Biochemist: How does a nanobody grip a surface that is both acidic and greasy? The site is on a DUF2283 domain-containing protein from Cyanobacteriota. Its strands carry several glutamates beside valine, isoleucine and aromatic side chains, and a lysine sits in a nearby loop. Charge could pay here, but so could hydrophobic packing. Numbering simply runs along each chain.

The target's sequence: MKINYNSIEKTAYIELFSSEIIESEEVTSGIVYDFDAQEKIVGIELYHIEKLSIEELKSLYQVLETREEKQQLSDFLTSLIAVQAA

The starting nanobody's sequence: QVQLVESGGGLVQAGGSLRLSCAASRRDDSIRKMAWFRQAPGKEREFVAKIRLRYGIATYGDSVKGRFTISRDKGKNTVYLQMDSLKPEDTAVYYCAASRSPSSSNAPEVYDYWGQGTQVTVSS

Backbone model:
């Protein structure tokens, strides 16, 4: 899982798999899921990250399948908070 | 053929809550999403909420966002609609629907199976 964060634009892209994107859906403001032909999530687009609630950020865990993916997401979210505190 | 059966409709005062259920007659792994629609007298059928069964990802119509919650039983084609802070404007027949389409569209035409509907009446 790769996470590309842009701290200036407040956007991120989380790449889960390199499969072709067939369909995308913005499920709430600031969260877009990218699906392949088997409805597998291959990427997650985040924008206006500073406006996402705790509940919205927690919803991202529901689409992660492995402990590694969940830990990487947790590390990312923790790093966002740590930058705020510095 | 999959048959959808709604339950849980009724009469409730404004500000109250109801929980709708929709059970599929059998598990069908080709169903990709399930949804709730509603139709009030003299109006077109309106999208309320959908859930993608693979991940449980929910999407809501603007008029119900923040008040309604769609959920599912993992491993079953059964969905629920928790309706909180109900308003008289929520009065309608609520329909459960299921789709085999990968489309993200919320149009009724994307849905292959429909329940008979359950009446929800919200009194002021």
């Amino acid at each position: 899982m790769k996470i590309n964060y842009n701290s200036i634009e407040k956007t991120a892209y989380i790449e889960l798999f390199s499969s072709e994107i067939i369909e995308s859906e913005e499920v709430t403001s600031g969260i877009v899921y990218d699906f392949d032909a088997q409805e597998k999530i291959v990427g997650i687009e985040l924008y206006h990250i500073e406006k996402l609630s705790i509940e919205e950020l927690k919803s991202l865990y529901q689409v992660l399948e492995t402990r590694e993916e969940k830990q990487q997401l947790s590390d990312f979210l923790t790093s966002l908070i740590a930058v705020q505190a510095a | 053929q999959v048959q959808l059966v709604e339950s849980g409709g009724g009469l409730v005062q404004a500000g109250g809550s109801l929980r709708l259920s929709c059970a599929a007659s059998r598990r069908d792994d080709s169903i990709r999403k399930m949804a709730w629609f509603r139709q009030a007298p003299g109006k077109e059928r309106e999208f309320v909420a959908k859930i993608r069964l693979r991940y449980g990802i929910a999407t809501y119509g603007d008029s119900v966002k923040g008040r309604f919650t769609i959920s599912r039983d993992k491993g079953k084609n059964t969905v629920y609609l928790q309706m909180d802070s109900l308003k008289p404007e929520d009065t309608a027949v609520y329909y459960c629907a299921a789709s085999r389409s990968p489309s993200s569209s919320n149009a009724p035409e994307v849905y292959d199976y429909w329940g008979q509907g359950t009446q929800v009446t919200v009194s002021s």

Structural biologist: One caution first: the structures and the binding outcomes are all computed, not measured, and may be wrong. In the starting model, the binder's Lys50 and Arg52 form salt bridges with the target's Glu25, while its Tyr55 and Ile57 cover greasier ground.

Biochemist: Take R32V in CDR1 with R52Y in CDR2. Arg32 packs on the target's Glu39; Arg52 salt-bridges Glu25 and Glu39 and packs on Phe35. Does the pair improve binding, or is it a liability?

Structural biologist: It's predicted to improve binding, so this mutant becomes the current lead. Val32 still packs on Glu39. Tyr52 gives up the salt bridges but hydrogen-bonds to Glu25 and packs on Glu25 and Phe35. Tyrosine probably suits this spot because it joins an aromatic ring to a polar hydroxyl. The edits came together, so neither gets sole credit.

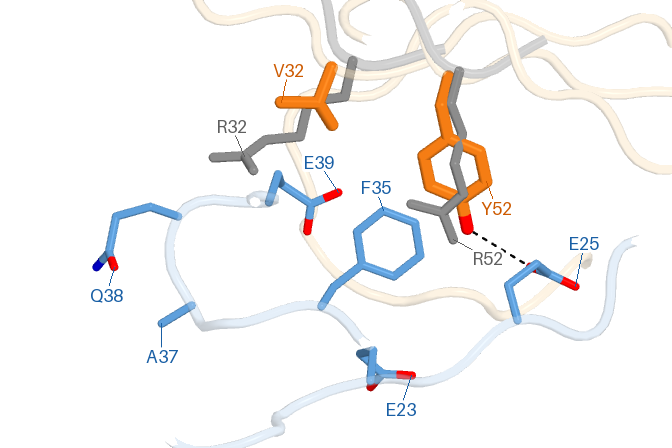
R52Y and R32V, with old side chains gray, new ones orange and the target's Glu23, Glu25, Phe35, Ala37, Gln38 and Glu39 blue. Dashes in these pictures mark polar contacts in a single prediction; some don't hold up in repeat predictions, and the text doesn't count them.

Biochemist: Next is P102I in CDR3, where Pro102 packs only on the target's Glu39. Does it cost us anything in binding?

Structural biologist: No, the model has it gaining binding, and Ile102 joins the current lead. The new side chain packs on the target's Ile22, Glu23 and Phe35 as well as Glu39. A likely reason is that isoleucine offers more hydrophobic surface to Ile22 and Phe35.

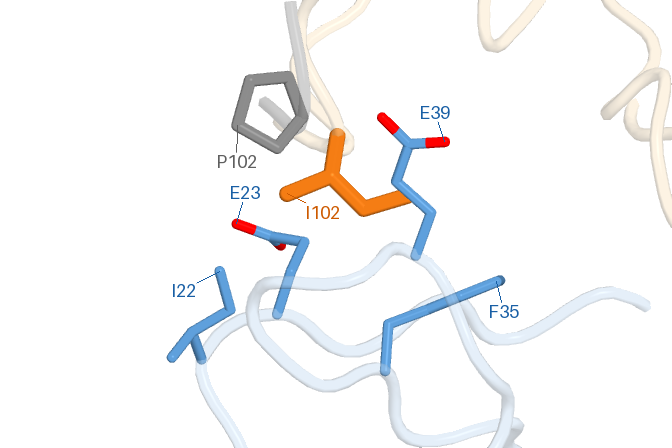
P102I beside the target's Ile22, Glu23, Phe35 and Glu39.

Biochemist: Further along CDR3, Pro108 has no steady contact with the target. If P108V were adopted, would it be worth keeping for binding purposes?

Structural biologist: Not especially; predicted binding barely changes, and the current lead keeps Pro108. Val108 has no steady contact either, so a flat result is what we'd expect.

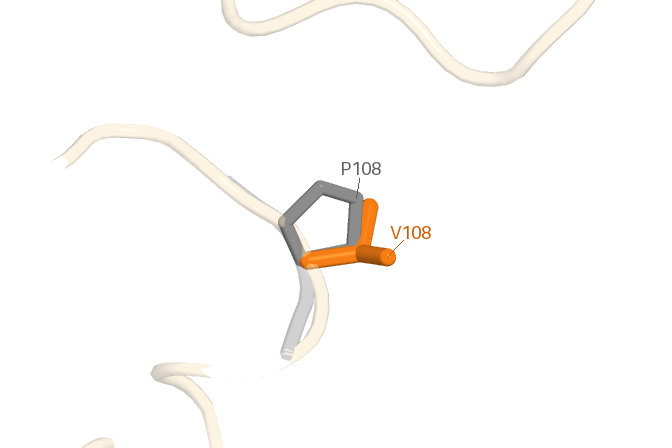
P108V, with no target residue close enough to be drawn.

Biochemist: Now three edits: S30K in CDR1, with I102H and S104H in CDR3. Ser30 has no steady target contact. Ile102 has the packing just described, and Ser104 bonds to Glu23 and to the backbone of Ser24. How would they change the interaction with the target?

Structural biologist: They would weaken it severely, by prediction, so the current lead stands. The model can't place this mutant reliably, which leaves no new contacts to read. Swapping Ile102 for a more polar histidine probably hurts the greasy contact, but three edits at once hide which one matters most.

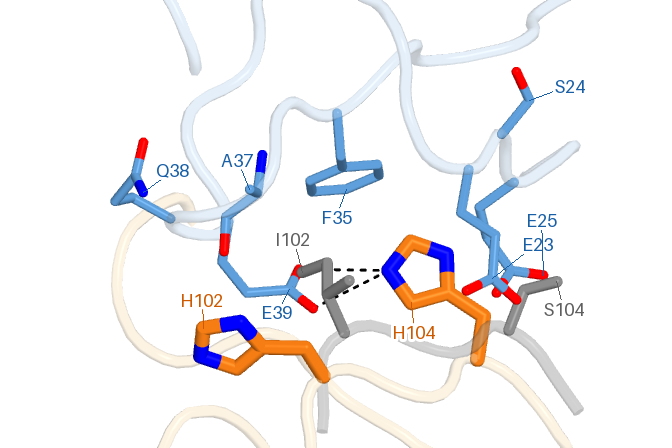
S104H and I102H near the target's Glu23, Ser24, Glu25, Phe35, Ala37, Gln38 and Glu39.

Biochemist: I'm planning to introduce Y52H in CDR2, where Tyr52 now touches the target's Glu25 and Phe35. What happens to binding?

Structural biologist: Binding is predicted to drop sharply, and Tyr52 stays. His52 still packs on Phe35 but loses both the hydrogen bond to Glu25 and the packing there. Thr59 also stops packing on Glu25, and the backbones of Tyr55 and Gly56 lose their hydrogen bonds to the target's Gln62. As this edit stands alone, it suggests that a ring on Phe35 isn't enough without the hold on Glu25.

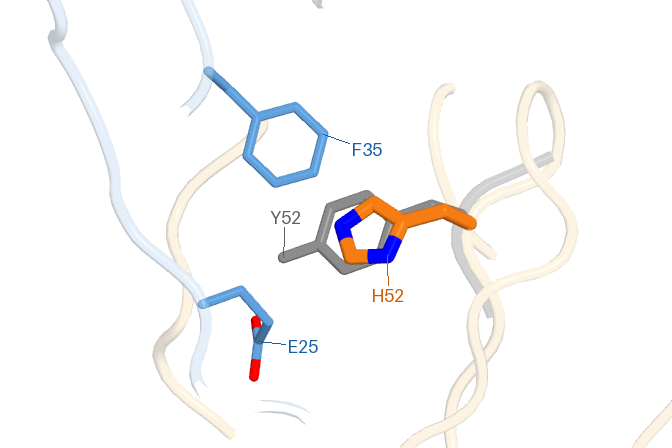
Y52H with the target's Glu25 and Phe35.

Biochemist: Ala58, also in CDR2, only grazes the target's Val27. Does A58L improve binding, or is it a liability?

Structural biologist: It's a liability in the predictions, though not a drastic one, and Ala58 remains. Leu58 also just grazes Val27, so the extra bulk seems to buy nothing. The backbone hydrogen bonds from Tyr55 and Gly56 to Gln62 vanish too; the contacts don't show why.

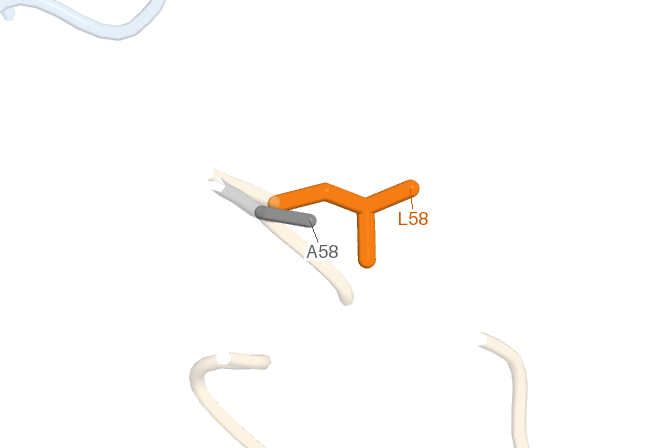
A58L, with no target residue close enough to be drawn.

Biochemist: Gly56 sits in CDR2 with its backbone hydrogen-bonded to the target's Gln62. Does G56H cost us anything in binding to the target?

Structural biologist: Yes, some binding is lost according to the model, so the current lead keeps glycine. His56 merely grazes Gln62, and the backbone bonds from positions 55 and 56 both disappear. Glycine has no side chain, so the added bulk may be what disturbs this close approach.

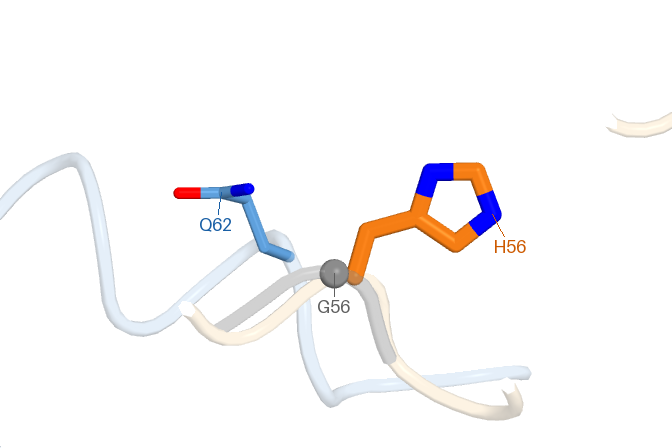
G56H beside the target's Gln62.

Biochemist: Consider Y52L with R54S, both in CDR2. Tyr52 holds Glu25 and Phe35; Arg54 packs on the target's Lys40 and salt-bridges Glu65. If the pair were adopted, would it be worth keeping for binding purposes?

Structural biologist: No, binding is expected to decline steeply with it, and both edits are dropped. No reliable arrangement emerges for the mutant. Leucine can't hydrogen-bond to Glu25 through its side chain, and serine can't replace arginine's charge opposite Glu65. Either loss could contribute.

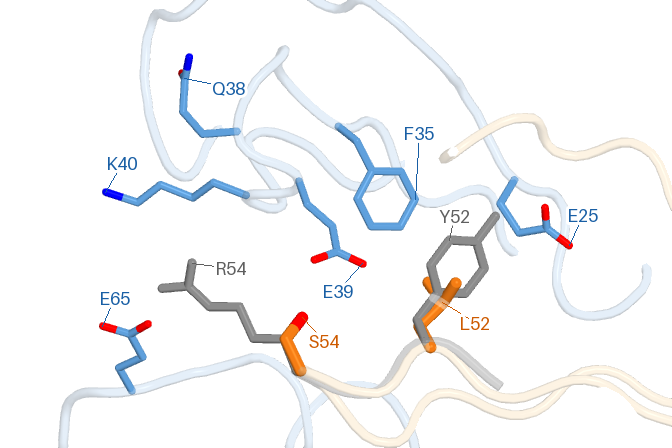
Y52L and R54S near the target's Glu25, Phe35, Gln38, Glu39, Lys40 and Glu65.

Biochemist: Tyr55 in CDR2 packs on the target's Phe35, Lys40, Ile41 and Val63, and its side chain bonds to the backbone of Ile41. Ile57 packs on Val27 and Tyr33. How would Y55I plus I57W change the interaction with the target?

Structural biologist: The prediction is that it would weaken it greatly, so neither edit is carried forward. The mutant's pose is too uncertain to interpret. Isoleucine stays hydrophobic but lacks tyrosine's ring and hydroxyl, a plausible part of the loss. Tryptophan's share can't be separated.

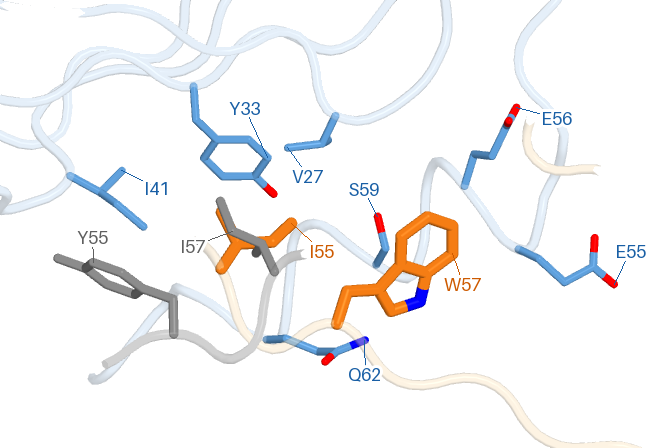
Y55I and I57W near the target's Val27, Tyr33, Ile41, Glu55, Glu56, Ser59 and Gln62.

Biochemist: I'm planning to introduce Y55S together with S103A, in CDR3. Ser103 only skims the target's Glu23. What happens to binding?

Structural biologist: Binding decreases, by a wide margin in the predictions, and the current lead is unchanged. Again there is no dependable pose. Serine is far too small to replace tyrosine's broad packing, so Y55S is the likelier culprit, though the pair doesn't prove it.

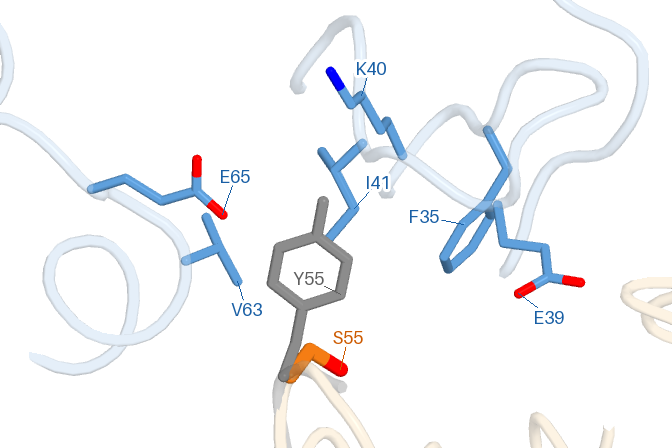
Y55S laid onto the earlier design's pose, with the target's Phe35, Glu39, Lys40, Ile41, Val63 and Glu65.

Biochemist: Back to Arg54 in CDR2, with its packing on Lys40 and salt bridge to Glu65. Does R54K improve binding, or is it a liability?

Structural biologist: Neither; it's predicted to be neutral, and Arg54 stays. Lys54 only brushes the target's Lys40 and Glu65, so arginine's fuller contacts don't seem essential. The backbone bonds to Gln62 disappear here too, yet binding holds, so losing them can't by itself explain the declines with A58L and G56H.

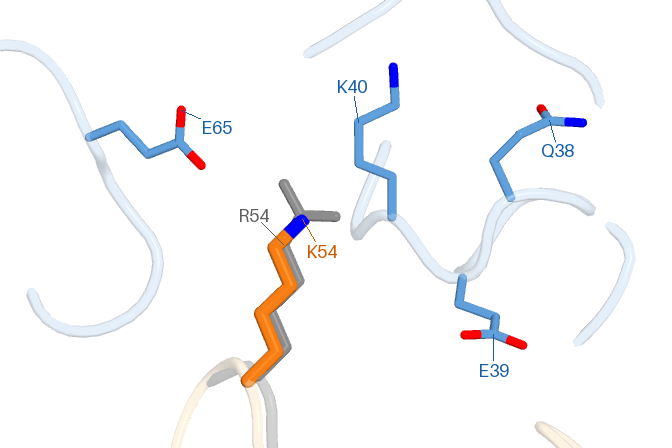
R54K near the target's Gln38, Glu39, Lys40 and Glu65.

Biochemist: Try position 54 again: R54Y, along with S103K and P108V in CDR3. Ser103 grazes Glu23, and Pro108 touches nothing steadily. Does the trio cost us anything in binding to the target?

Structural biologist: No, it gains binding in the model, and all three edits enter the current lead. Tyr54 hydrogen-bonds to the target's Glu65 and packs on it, giving up the contact with Lys40. Lys103 still only grazes Glu23, Val108 still has no steady contact, and Ser104 now also packs on Glu25. Tyr54 has the clearest new contacts, so it may drive the gain, but S103K was never tried alone.

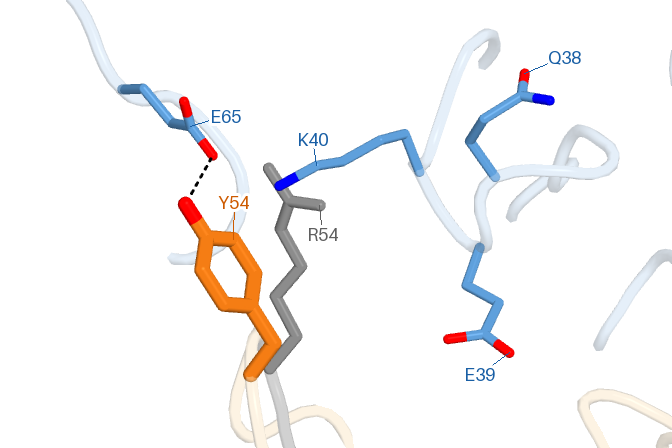
R54Y near the target's Gln38, Glu39, Lys40 and Glu65.

Biochemist: What about Y55P with G56H, neighbours in CDR2 that meet the target's 35–41 stretch, Val63 and Gln62? If adopted, would they be worth keeping for binding purposes?

Structural biologist: No, binding is predicted to fall heavily, and the lead keeps Tyr55 and Gly56. The pose can't be trusted in detail. Proline lacks tyrosine's aromatic ring and hydroxyl. G56H alone caused a milder decline in the earlier lead, which hints that Y55P adds damage.

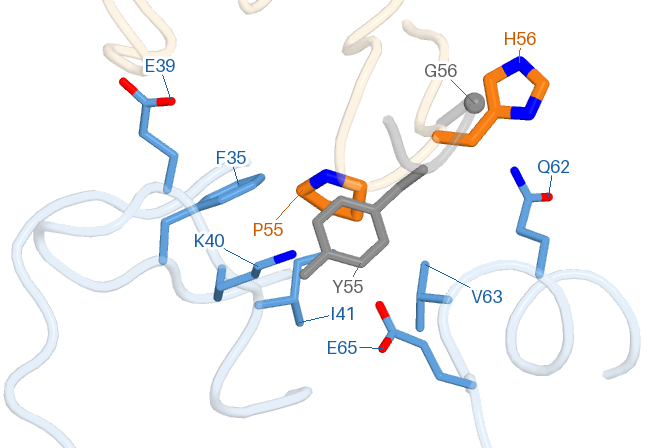
Y55P and G56H laid onto the earlier design's pose, with the target's Phe35, Glu39, Lys40, Ile41, Gln62, Val63 and Glu65.

Biochemist: Now V32P in CDR1 and Y52D in CDR2. Val32 packs on the target's Glu39, and Tyr52 on Glu25 and Phe35. How would they change the interaction with the target?

Structural biologist: They would weaken it badly, on the computed evidence, and are set aside. The mutant has no settled pose. Aspartate would put a negative charge where tyrosine meets Glu25, so repulsion is a reasonable suspicion. What V32P contributes is unknown.

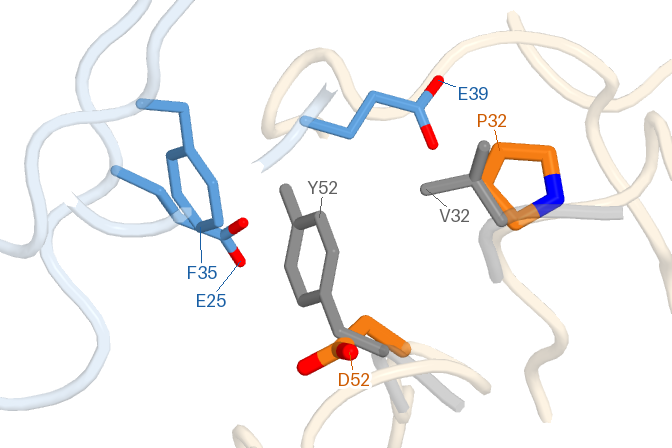
Y52D and V32P near the target's Glu25, Phe35 and Glu39.

Biochemist: I'm planning to introduce Y55W, which keeps an aromatic ring, with I57T, which trims the side chain over Val27 and Tyr33. What happens to binding?

Structural biologist: Binding decreases strongly in the prediction, so Tyr55 and Ile57 remain. The model offers no pose worth reading closely. Threonine is more polar than isoleucine and probably suits Val27 and Tyr33 less well. Whether tryptophan alone would be tolerated stays open.

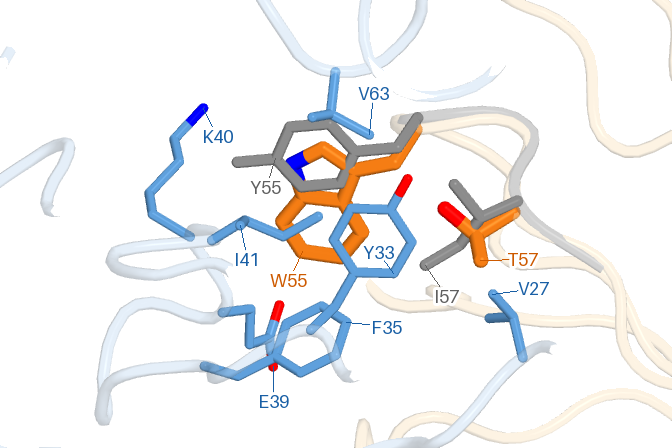
Y55W and I57T laid onto the earlier design's pose, with the target's Val27, Tyr33, Phe35, Glu39, Lys40, Ile41 and Val63.

Biochemist: Then Y55M and G56L, putting two flexible hydrophobic side chains where CDR2 meets Ile41, Val63 and Gln62. Does the pair improve binding, or is it a liability?

Structural biologist: It's a serious liability by prediction, and the current lead holds. No trustworthy contacts can be assigned. Methionine can pack, but it has neither the ring nor the hydroxyl of Tyr55. Leucine also adds bulk at Gly56, so the blame may be shared.

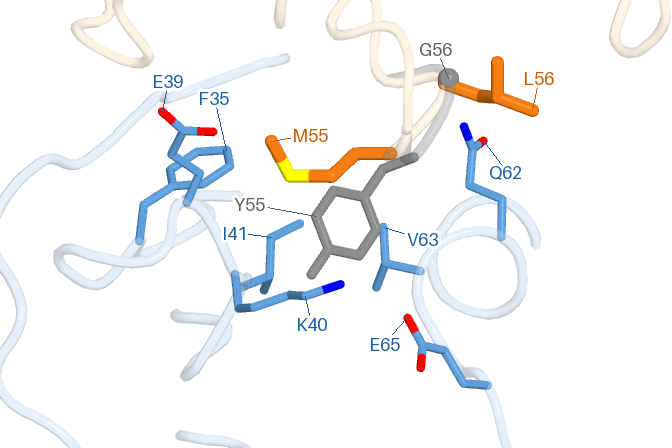
Y55M and G56L laid onto the earlier design's pose, with the target's Phe35, Glu39, Lys40, Ile41, Gln62, Val63 and Glu65.

Biochemist: Pair Y55N in CDR2 with I102L in CDR3, where Ile102 now packs on the target's Glu23, Phe35 and Glu39. Does this cost us anything in binding to the target?

Structural biologist: Yes, much of the binding is lost in the predictions, and neither edit is kept. The pose is unresolved. Asparagine is polar but small and not aromatic, so it probably can't cover what Tyr55 covers. Leucine is close to isoleucine in character, but its effect isn't isolated.

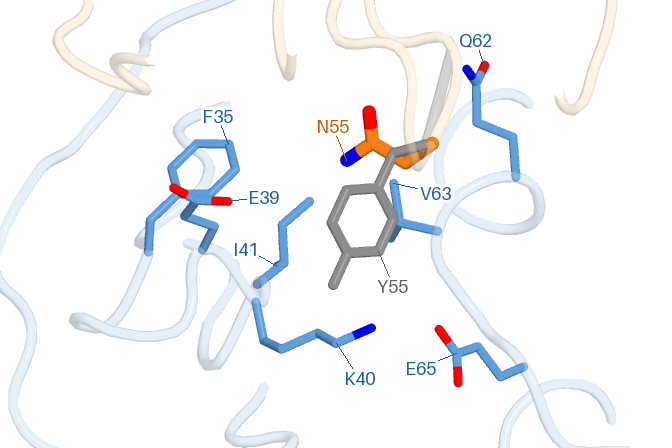
Y55N laid onto the earlier design's pose, with the target's Phe35, Glu39, Lys40, Ile41, Gln62, Val63 and Glu65.

Biochemist: Lysine beside glutamates sounds appealing. If S104K in CDR3 were adopted with A58I in CDR2, would they be worth keeping for binding purposes? Ser104 packs on Glu23 and Glu25, its backbone bonds to Glu23, and its side chain bonds to the backbone of Ser24. Ala58 grazes Val27.

Structural biologist: No, binding is predicted to decline dramatically with them, so Ser104 and Ala58 stay. The mutant can't be placed with confidence. Lysine's larger side chain may not fit where small Ser104 sits so close, whatever its charge offers. A58I could also contribute.

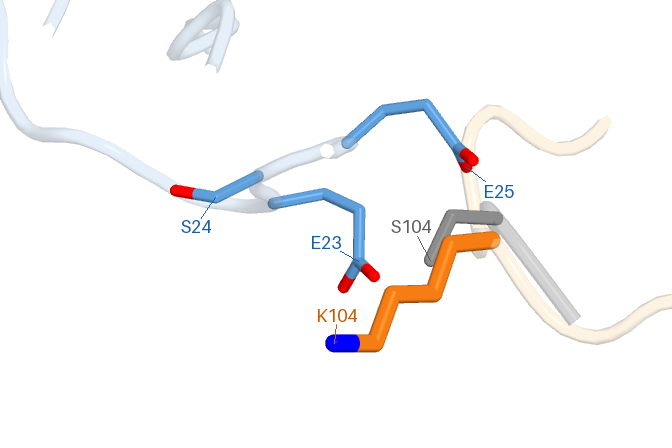
S104K near the target's Glu23, Ser24 and Glu25.

Biochemist: Consider V32T in CDR1 with I57D in CDR2. Val32 packs on Glu39, and Ile57 on Val27 and Tyr33. How would they change the interaction with the target?

Structural biologist: They would weaken it profoundly, the model suggests, and the current lead is retained. There is no reliable new pose. A charged aspartate is a poor match for the hydrophobic side chain of Val27, which probably hurts. The effect of V32T can't be read separately.

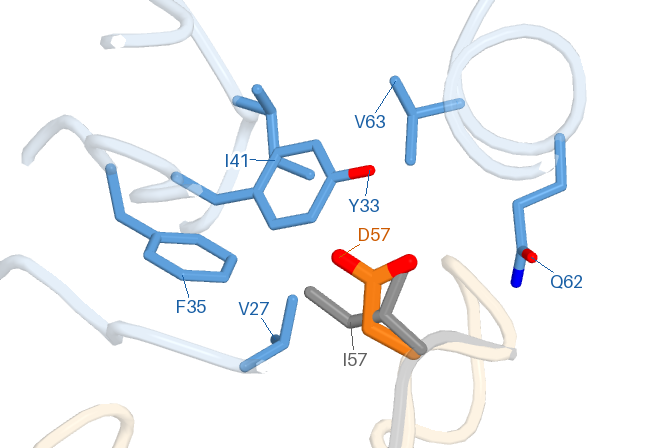
I57D laid onto the earlier design's pose, with the target's Val27, Tyr33, Phe35, Ile41, Gln62 and Val63.

Biochemist: So which design finishes best?

Structural biologist: The mutant that brought in R54Y, S103K and P108V, which also carries R32V, R52Y and P102I. It's predicted to bind far better than the starting nanobody.

The final nanobody's sequence: QVQLVESGGGLVQAGGSLRLSCAASRRDDSIVKMAWFRQAPGKEREFVAKIYLYYGIATYGDSVKGRFTISRDKGKNTVYLQMDSLKPEDTAVYYCAASRSIKSSNAVEVYDYWGQGTQVTVSS

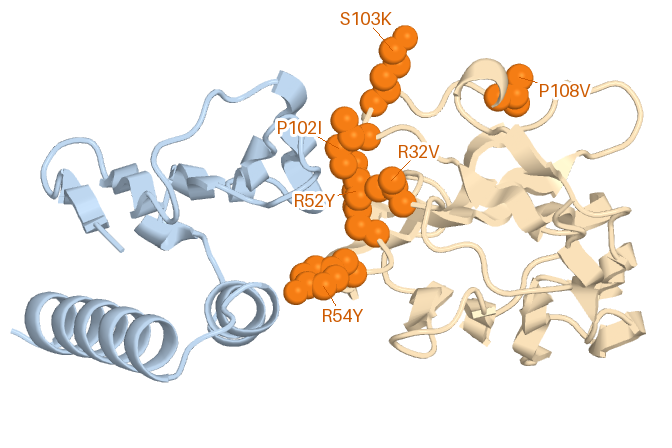
The whole final complex, with the target pale blue, the binder pale orange and the side chains that differ from the start as orange spheres.

Biochemist: What does this target want from a binder?

Structural biologist: The predictions favor an aromatic side chain with a hydroxyl at 52, able to hold both Glu25 and Phe35; histidine alone falls well short. They also favor tyrosine at 55, spanning Phe35, Lys40, Ile41 and Val63. Every replacement there fails, but always alongside another edit. Position 54 is more forgiving: arginine and lysine come out level, and tyrosine arrives with a gain.

Biochemist: And the greasy and tight spots?

Structural biologist: Keep a hydrophobic side chain at 102 facing Phe35, and isoleucine at 57 over Val27 and Tyr33, though the failures at both came in combinations. Keep 56 and 58 small, since bulk is predicted to cost binding at each even on its own. A small serine at 104 looks best, with the same doubt about combined edits. Lys50 keeps its salt bridge to Glu25 throughout the resolved leads, but was never varied. Val32 is compatible with Glu39, though its own worth is untested. Above all, avoid placing acids against this glutamate-rich surface, and don't assume that any added positive charge will help.